The surface this nanobody covers is mostly a stretch of beta strands, along with nearby loops and the C-terminal tail, on a DUF2218 domain-containing protein from Alphaproteobacteria. Small, nonpolar residues sit there among long, charged side chains.

Target sequence: MNPAQSDVATPHASRYLSQLLKHFAHKLPVEMEEGSGRIAFPAGVCSLAAEPDVLHMRVDAVDDAECGRLMNVVERHLVRFAFRETLSVDWRTAAWSTEP

Starting nanobody: QVQLQESGGGLVQSGGSLRLSCAASRNIPILLAMGWYRQAPGNQRELVASIIFLVIINYVDSVKGRFTISRDIAENTVYLQMNSLNPEDTAVYYCKGYRWLRGIDTHYWGKGTQVTVSS

In silico complex, binder last:
């Protein structure tokens, strides 16, 4: 199972990161650090990191179907928060392996 | 400069139990994933168990039902509870850590701890 990753170009990455983490923290375990964080979904994990002009997103899941669902959930919320701009969210599910 | 430190290995009789621990050095950020690998003499290193954050857990078939992986996120530490041990479990057990930040992968390995199961 390969993770899905997306690097979203936006000047508001830090704001969207904060909004995503705070939104999901109401219902799910969230780990927050300066400029990054993780959201524990029932079947996967979303990892987020903000740079000045890029929001880095990664989804790890138990299988490909759950990975697709989490990608969709995270993207829908991001797009909703970004109501003042049009974001290009392109996911890569290539073999960027974390295996030893 | 040890970045992952295993403990809890030793000699145990067949049917016994051991609990392995592995802590990341305090300068290492909280890891996305941690796991355990083992290597017996003459064999390749094999995955035993892995855990991503606290949610995605995998075991090699030969240890399912006998071994349990768990984490303490705040202490950046992973554990392996090994029950119903048999001589085939004899190996050096290595801790594995994985960090992802801004699309950059970093892999960490411990130096290993010996587990010996006598018949």
């Amino acid at each position: 199972m390969n993770p899905a990753q997306s690097d979203v170009a936006t000047p508001h990455a830090s704001r969207y990161l904060s909004q995503l983490l705070k939104h999901f923290a109401h219902k799910l375990p969230v780990e927050m650090e300066e400029g990054s964080g993780r959201i524990a979904f029932p079947a996967g994990v979303c990892s987020l990191a903000a740079e000045p002009d890029v929001l880095h997103m990664r989804v790890d899941a138990v299988d490909d179907a759950e990975c697709g669902r989490l990608m969709n959930v995270v993207e829908r919320h991001l797009v909703r928060f970004a109501f003042r701009e049009t974001l290009s969210v392109d996911w890569r599910t290539a073999a960027w392996s974390t295996e030893p | 400069q040890v970045q992952l430190q295993e403990s809890g290995g030793g000699l145990v009789q067949s049917g016994g139990s051991l609990r392995l621990s592995c802590a990341a050095s305090r300068n290492i950020p909280i890891l996305l994933a941690m796991g355990w690998y083992r290597q017996a003499p003459g064999n390749q290193r094999e995955l035993v168990a892995s855990i991503i954050f606290l949610v995605i857990i995998n075991y090699v078939d030969s240890v399912k039902g006998r071994f349990t992986i768990s984490r303490d996120i705040a202490e950046n530490t992973v554990y392996l509870q090994m029950n119903s041990l048999n001589p085939e479990d004899t190996a050096v057990y290595y801790c594995k850590g994985y960090r992802w930040l801004r699309g950059i992968d970093t892999h960490y390995w411990g130096k290993g701890t010996q587990v010996t199961v006598s018949s």

Numbering is sequential along each chain and follows no antibody scheme. All structures and outcomes here are computed predictions, untested by experiment.

At the start, the binder's CDR1 reaches target R38 and R58, CDR2 covers the area around target V45 and D60, and CDR3 lies over target S47, H56 and R58. Each trial is compared with the parent, the best design so far.

## Trial 1: W100F and R102W

What happens to binding with W100F and R102W? It is predicted to fall sharply. In the parent's CDR3, W100 rests against target S47, H56, M57 and R58, while R102 meets target E51 and H56. The variant cannot be placed reliably. A smaller ring at 100 or the lost positive charge near target E51 could be responsible. The parent stays.

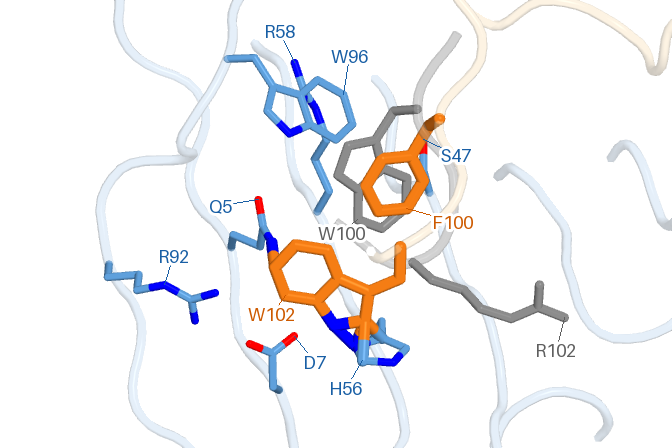
W100F and R102W near target S47, H56 and R58, with old side chains gray, new ones orange and target residues blue. Here and below, any dashes link polar atoms that lie close in one sampled model; some don't hold up in repeat predictions, and the text doesn't count them.

## Trial 2: K96R and L101I

Which direction does binding move with K96R and L101I? Downward, by prediction. In CDR3, K96 only grazes target T98, and arginine likewise just brushes target S97, E99 and P100. L101 lightly touches target S36 and A49, whereas isoleucine keeps no lasting contact. Such faint contacts explain little, and neither mutation is kept.

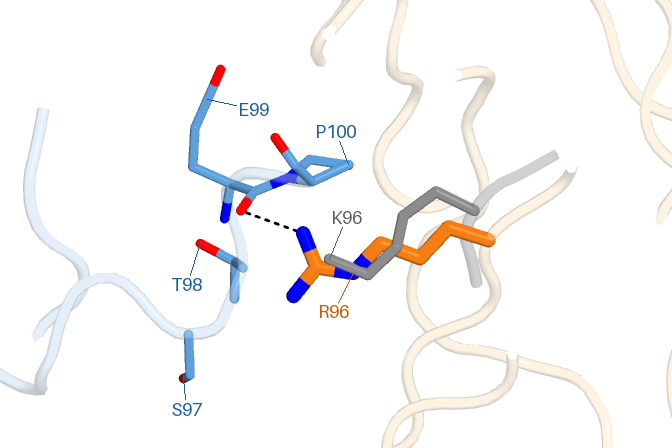
K96R beside target S97, T98, E99 and P100.

## Trial 3: F53L and I56T

Would F53L with I56T count as affinity maturation? No, predicted affinity erodes badly. In CDR2, F53 lies against target E31, R38, A40 and V45, and I56 against target D60 and A61. No dependable pose emerges for the variant. Removing an aromatic ring while making a nearby residue polar probably costs too much nonpolar surface, so the parent stands.

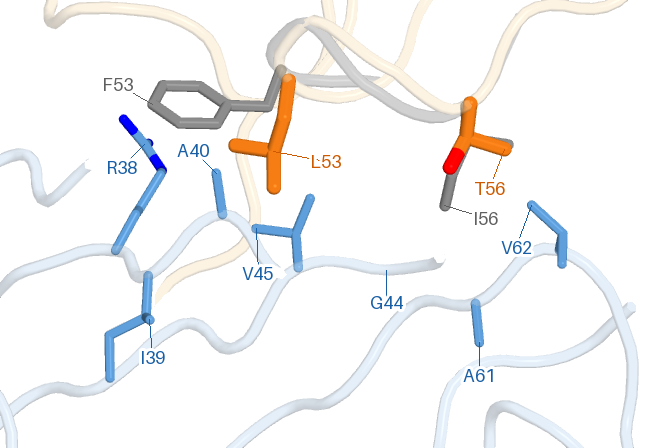
F53L and I56T, laid onto the parent's pose, near target R38, A40, V45 and A61.

## Trial 4: F53W and H107D

Would skipping F53W with H107D mean missing a better binder? Yes, the pair is predicted to bind better. W53 keeps phenylalanine's contacts with target E31, R38 and V45, though not A40, and binder V55 loses target V45. In CDR3, H107 only skimmed target T98 and E99, but D107 hydrogen bonds to target S97. Either that bond or a broader ring against the long target side chains may help. This becomes the parent.

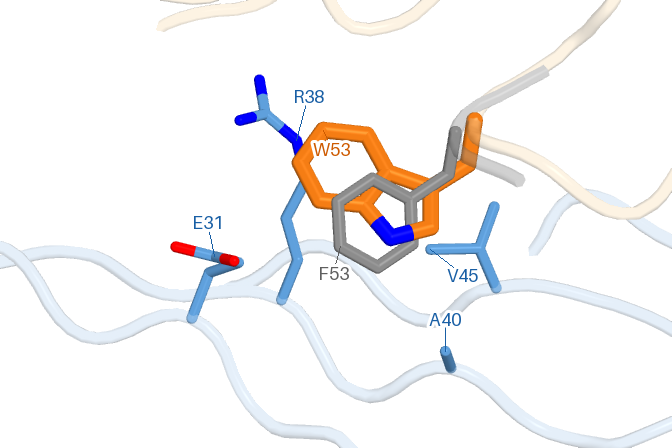
F53W among target E31, R38, A40 and V45.

## Trial 5: L32W and W100D

Do L32W and W100D raise, lower or preserve binding? They are predicted to lower it greatly. The parent's L32, in CDR1, leans on target R38 and R58, and W100 now adds a hydrogen bond to target Q5. The variant has no trustworthy pose. Aspartate cannot cover the area an indole does, and tryptophan may crowd position 32. Both are discarded.

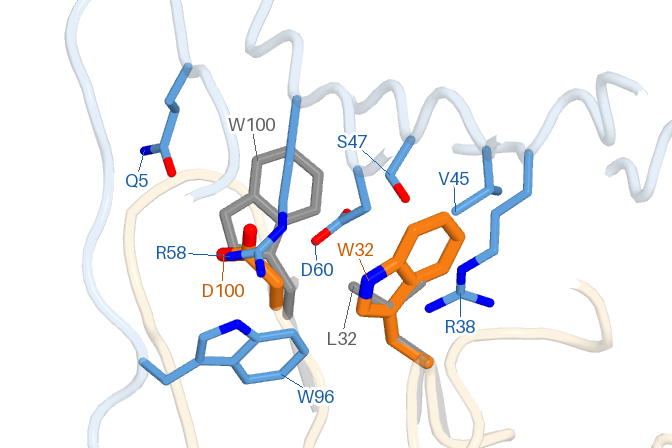
W100D and L32W, laid onto the parent's pose, near target Q5, R38, S47 and R58.

## Trial 6: L32Y and D105E

What becomes of binding with L32Y and D105E? It is expected to drop steeply. Y32 gives up leucine's contact with target R38 and hydrogen bonds to target S47, R58 and D60. In CDR3, E105 trades aspartate's hydrogen bond to target S97 for a salt bridge with target R58 and a bond to the target's A95 backbone.

Meanwhile, binder W53 loses target E31, and binder I56 loses target V62. The new polar bonds may not repay the disturbed packing and the cost of shedding water. The parent is unchanged.

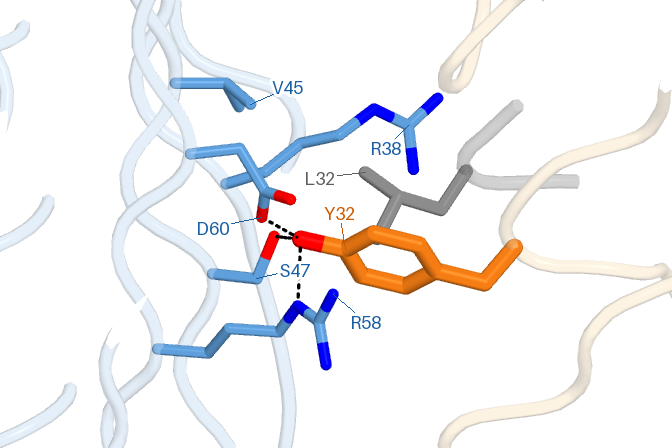
L32Y among target R38, S47, R58 and D60.

## Trial 7: L32V and I56G

Which way does binding go with L32V and I56G? Far downward, in the prediction. L32 reaches target R38 and R58, and I56 touches target D60, A61 and V62, but the variant finds no convincing pose. Valine shortens the first side chain and glycine removes the second, plausibly leaving gaps under both loops. Neither carries forward.

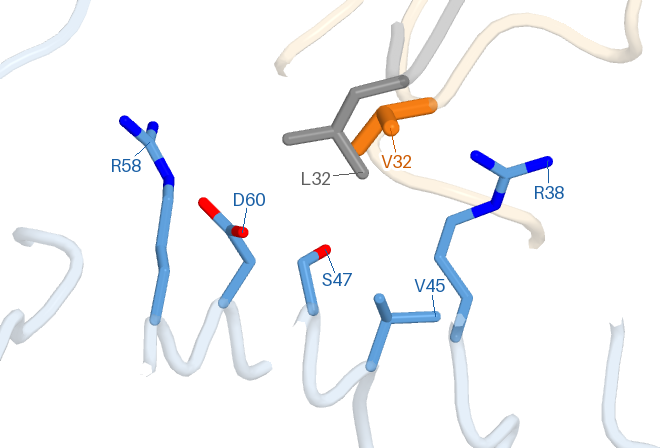
L32V near target R38, V45 and R58.

## Trial 8: I56V and Y98L

Is I56V with Y98L an affinity-maturing change? Yes, predicted affinity improves. V56 keeps target A61 and V62 while releasing D60. In CDR3, L98 keeps target W96 but loses tyrosine's contact and hydrogen bond with target R58.

Elsewhere, binder V55 regains target V45, W100 reaches target A49, and the R102 backbone hydrogen bonds to target H56. Smaller side chains that remain nonpolar may let the loops settle more closely. This is the new parent.

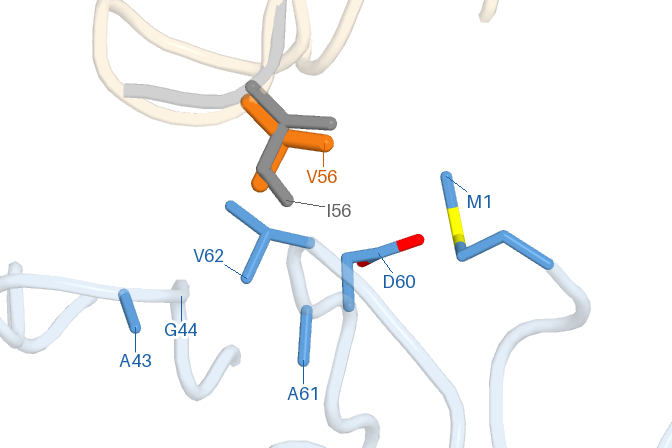
I56V beside target D60, A61 and V62.

## Trial 9: I52T, V55T and G103L

Would skipping I52T, V55T and G103L mean missing a better binder? No, predicted binding declines severely. In CDR2, I52 contacts target D60 and W96, and V55 covers target G44 and V45. CDR3's G103 just brushes target Q5, H56 and R92. The variant's placement is uncertain. The threonines put hydroxyls into nonpolar contacts, and leucine may not fit where glycine did. The parent remains.

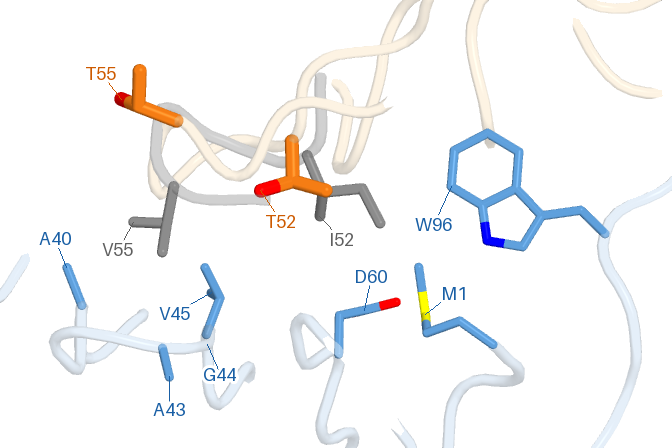
V55T and I52T, laid onto the parent's pose, near target G44, V45, D60 and W96.

## Trial 10: V56P and D105E

Do V56P and D105E raise, lower or preserve binding? They lower it in the model. The parent's D105 now forms a salt bridge with target R58, which E105 retains. Proline loses valine's hold on target A61 and only grazes V62. Binder I57 picks up both, but W53 loses target V45 and V55 loses target G44. Proline's constrained backbone may be reshaping CDR2. The pair is set aside.

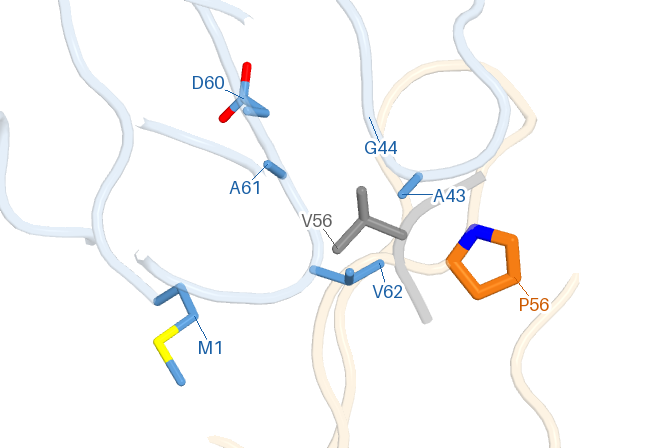
V56P near target G44, A61 and V62.

## Trial 11: L32D and V55L

What happens to binding with L32D and V55L? It likely falls a long way. L32 rested against target R58, yet D32 makes no stable contact despite its complementary charge. L55 keeps target V45 but swaps G44 for A40. Binder W53 also loses target E31 and V45, and L98 loses target W96. Nonpolar fit seems to matter more here than charge matching. The parent stays.

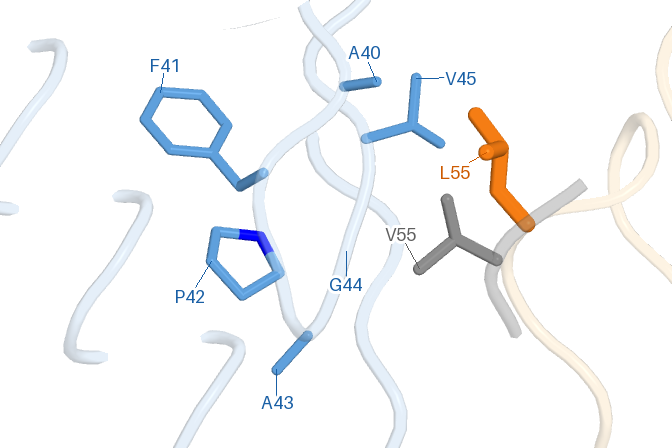
V55L beside target A40, G44 and V45.

## Trial 12: V55T, W100F and R102N

Which direction does binding move with V55T, W100F and R102N? Steeply downward, by prediction. In the parent, V55 covers target G44 and V45, R102 meets target E51 and H56, and W100 spans target S47 to A49 and H56 to R58. The variant cannot be positioned with confidence. Phenylalanine lacks the indole NH available to bond with target Q5, though any of the mutations could contribute. None is kept.

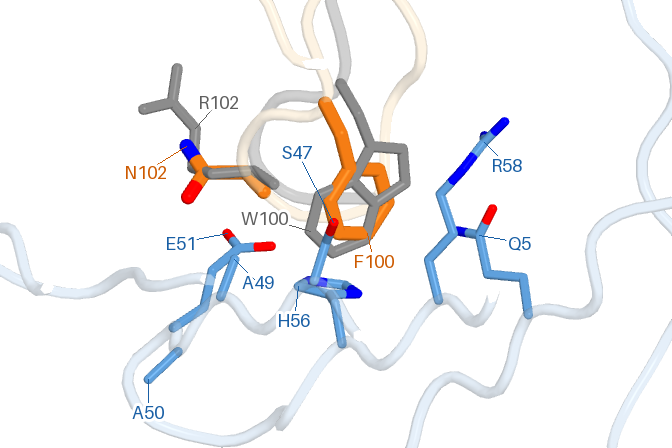
W100F and R102N near target Q5, S47, E51 and H56.

## Trial 13: I52L, V56P and D107L

Would I52L, V56P and D107L mature affinity? No, they are predicted to erode it heavily. The pose shifts, and L52 contacts target V45, D60 and A61, where isoleucine met D60 and W96. P56 loses target A61 and V62, and L107 loses aspartate's faint touch on target S97. Binder V55 also leaves target G44 and V45, suggesting that the altered CDR2 no longer fits its patch. The parent holds.

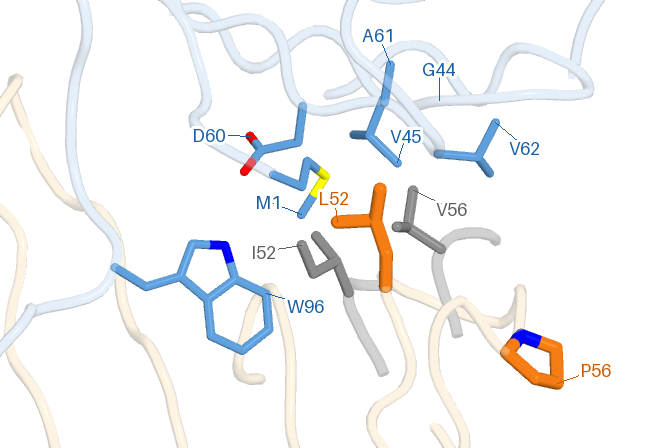
I52L and V56P near target V45, D60, A61 and V62.

## Trial 14: I30P, I52V and D105S

Would skipping I30P, I52V and D105S mean missing a better binder? Yes, this variant is expected to bind better. CDR1's position 30 has no lasting contact before or after. V52 keeps target D60 and exchanges W96 for V45, while S105 replaces the salt bridge to target R58 with a hydrogen bond.

Binder V56 gains target G44, and both W100 and the G103 backbone make new contact with target Q5, although W53 loses target V45 and W100 loses target M57. Trimming side chains may again allow closer seating, but no single mutation can take the credit. All three carry forward.

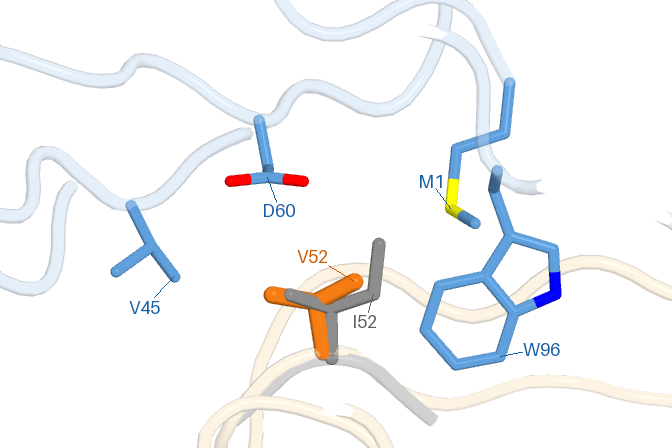
I52V among target V45, D60 and W96.

## Trial 15: M34F, G35M and V56F

Do M34F, G35M and V56F raise, lower or preserve binding? The prediction is a large drop. In CDR1, M34 only grazes target W96 and G35 has no regular contact, while V56 fits against target G44, A61 and V62. No reliable pose is found for the variant. The added bulk could crowd the interface or the nanobody's own fold. The parent is retained.

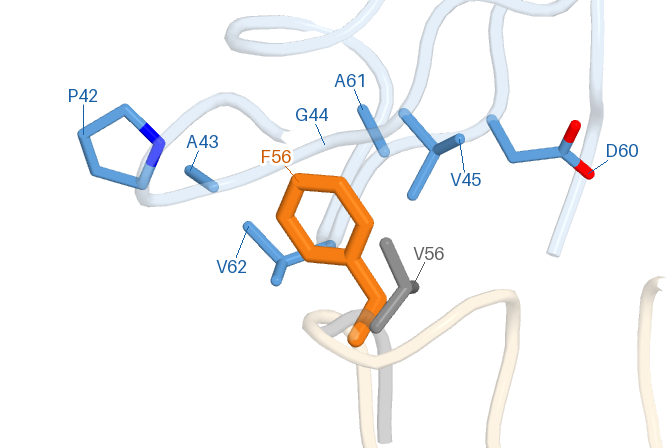
V56F, laid onto the parent's pose, near target G44, A61 and V62.

## Trial 16: S50P and V56S

What becomes of binding with S50P and V56S? It likely goes down. In CDR2, S50 lightly touched target M1, and P50 now rests against target W96. Binder W53 gains contacts too, including a hydrogen bond to target E31. But S56 loses target G44 and A61 and only skims V62, and that lost nonpolar contact may outweigh the gains. Neither mutation is kept.

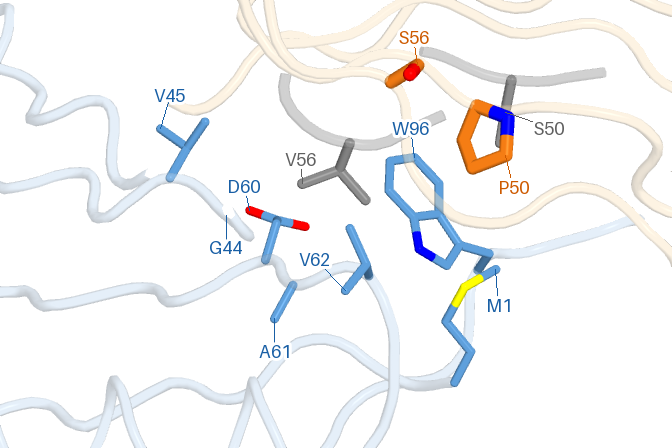
V56S and S50P near target G44, A61, V62 and W96.

## What this target wants

The best design comes from trial 14 and carries I30P, I52V, F53W, I56V, Y98L, D105S and H107D. Its interface is modelled confidently, and it is predicted to bind far better than the start.

Final nanobody: QVQLQESGGGLVQSGGSLRLSCAASRNIPPLLAMGWYRQAPGNQRELVASIVWLVVINYVDSVKGRFTISRDIAENTVYLQMNSLNPEDTAVYYCKGLRWLRGISTDYWGKGTQVTVSS

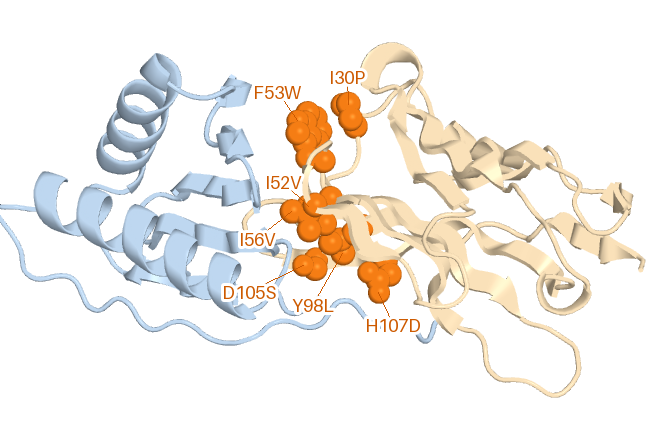
The final complex, with the target pale blue, the binder pale orange and side chains that differ from the start as orange spheres.

Mutations always came in groups, so preferences at single positions are inferences. In CDR2, the predictions favor compact nonpolar side chains, with valines at 52, 55 and 56 covering target G44, V45, D60, A61 and V62. Beside them, they favor a broad aromatic at 53 against target E31 and R38.

They also favor keeping binder L32 against target R58, W100 across the strands and target Q5, and R102 near target E51 and H56. Every variant that replaced one of these fared far worse. At binder 105, a small polar residue appears sufficient for target R58. The target's tail, from W96 to P100, is held by binder A33, K96 and L98 and by framework Y37, R45 and W109.

The predictions argue against polar replacements for the CDR2 valines, against glycine, proline or a large ring at 56, and against giving up nonpolar fit to gain hydrogen bonds or opposite charges.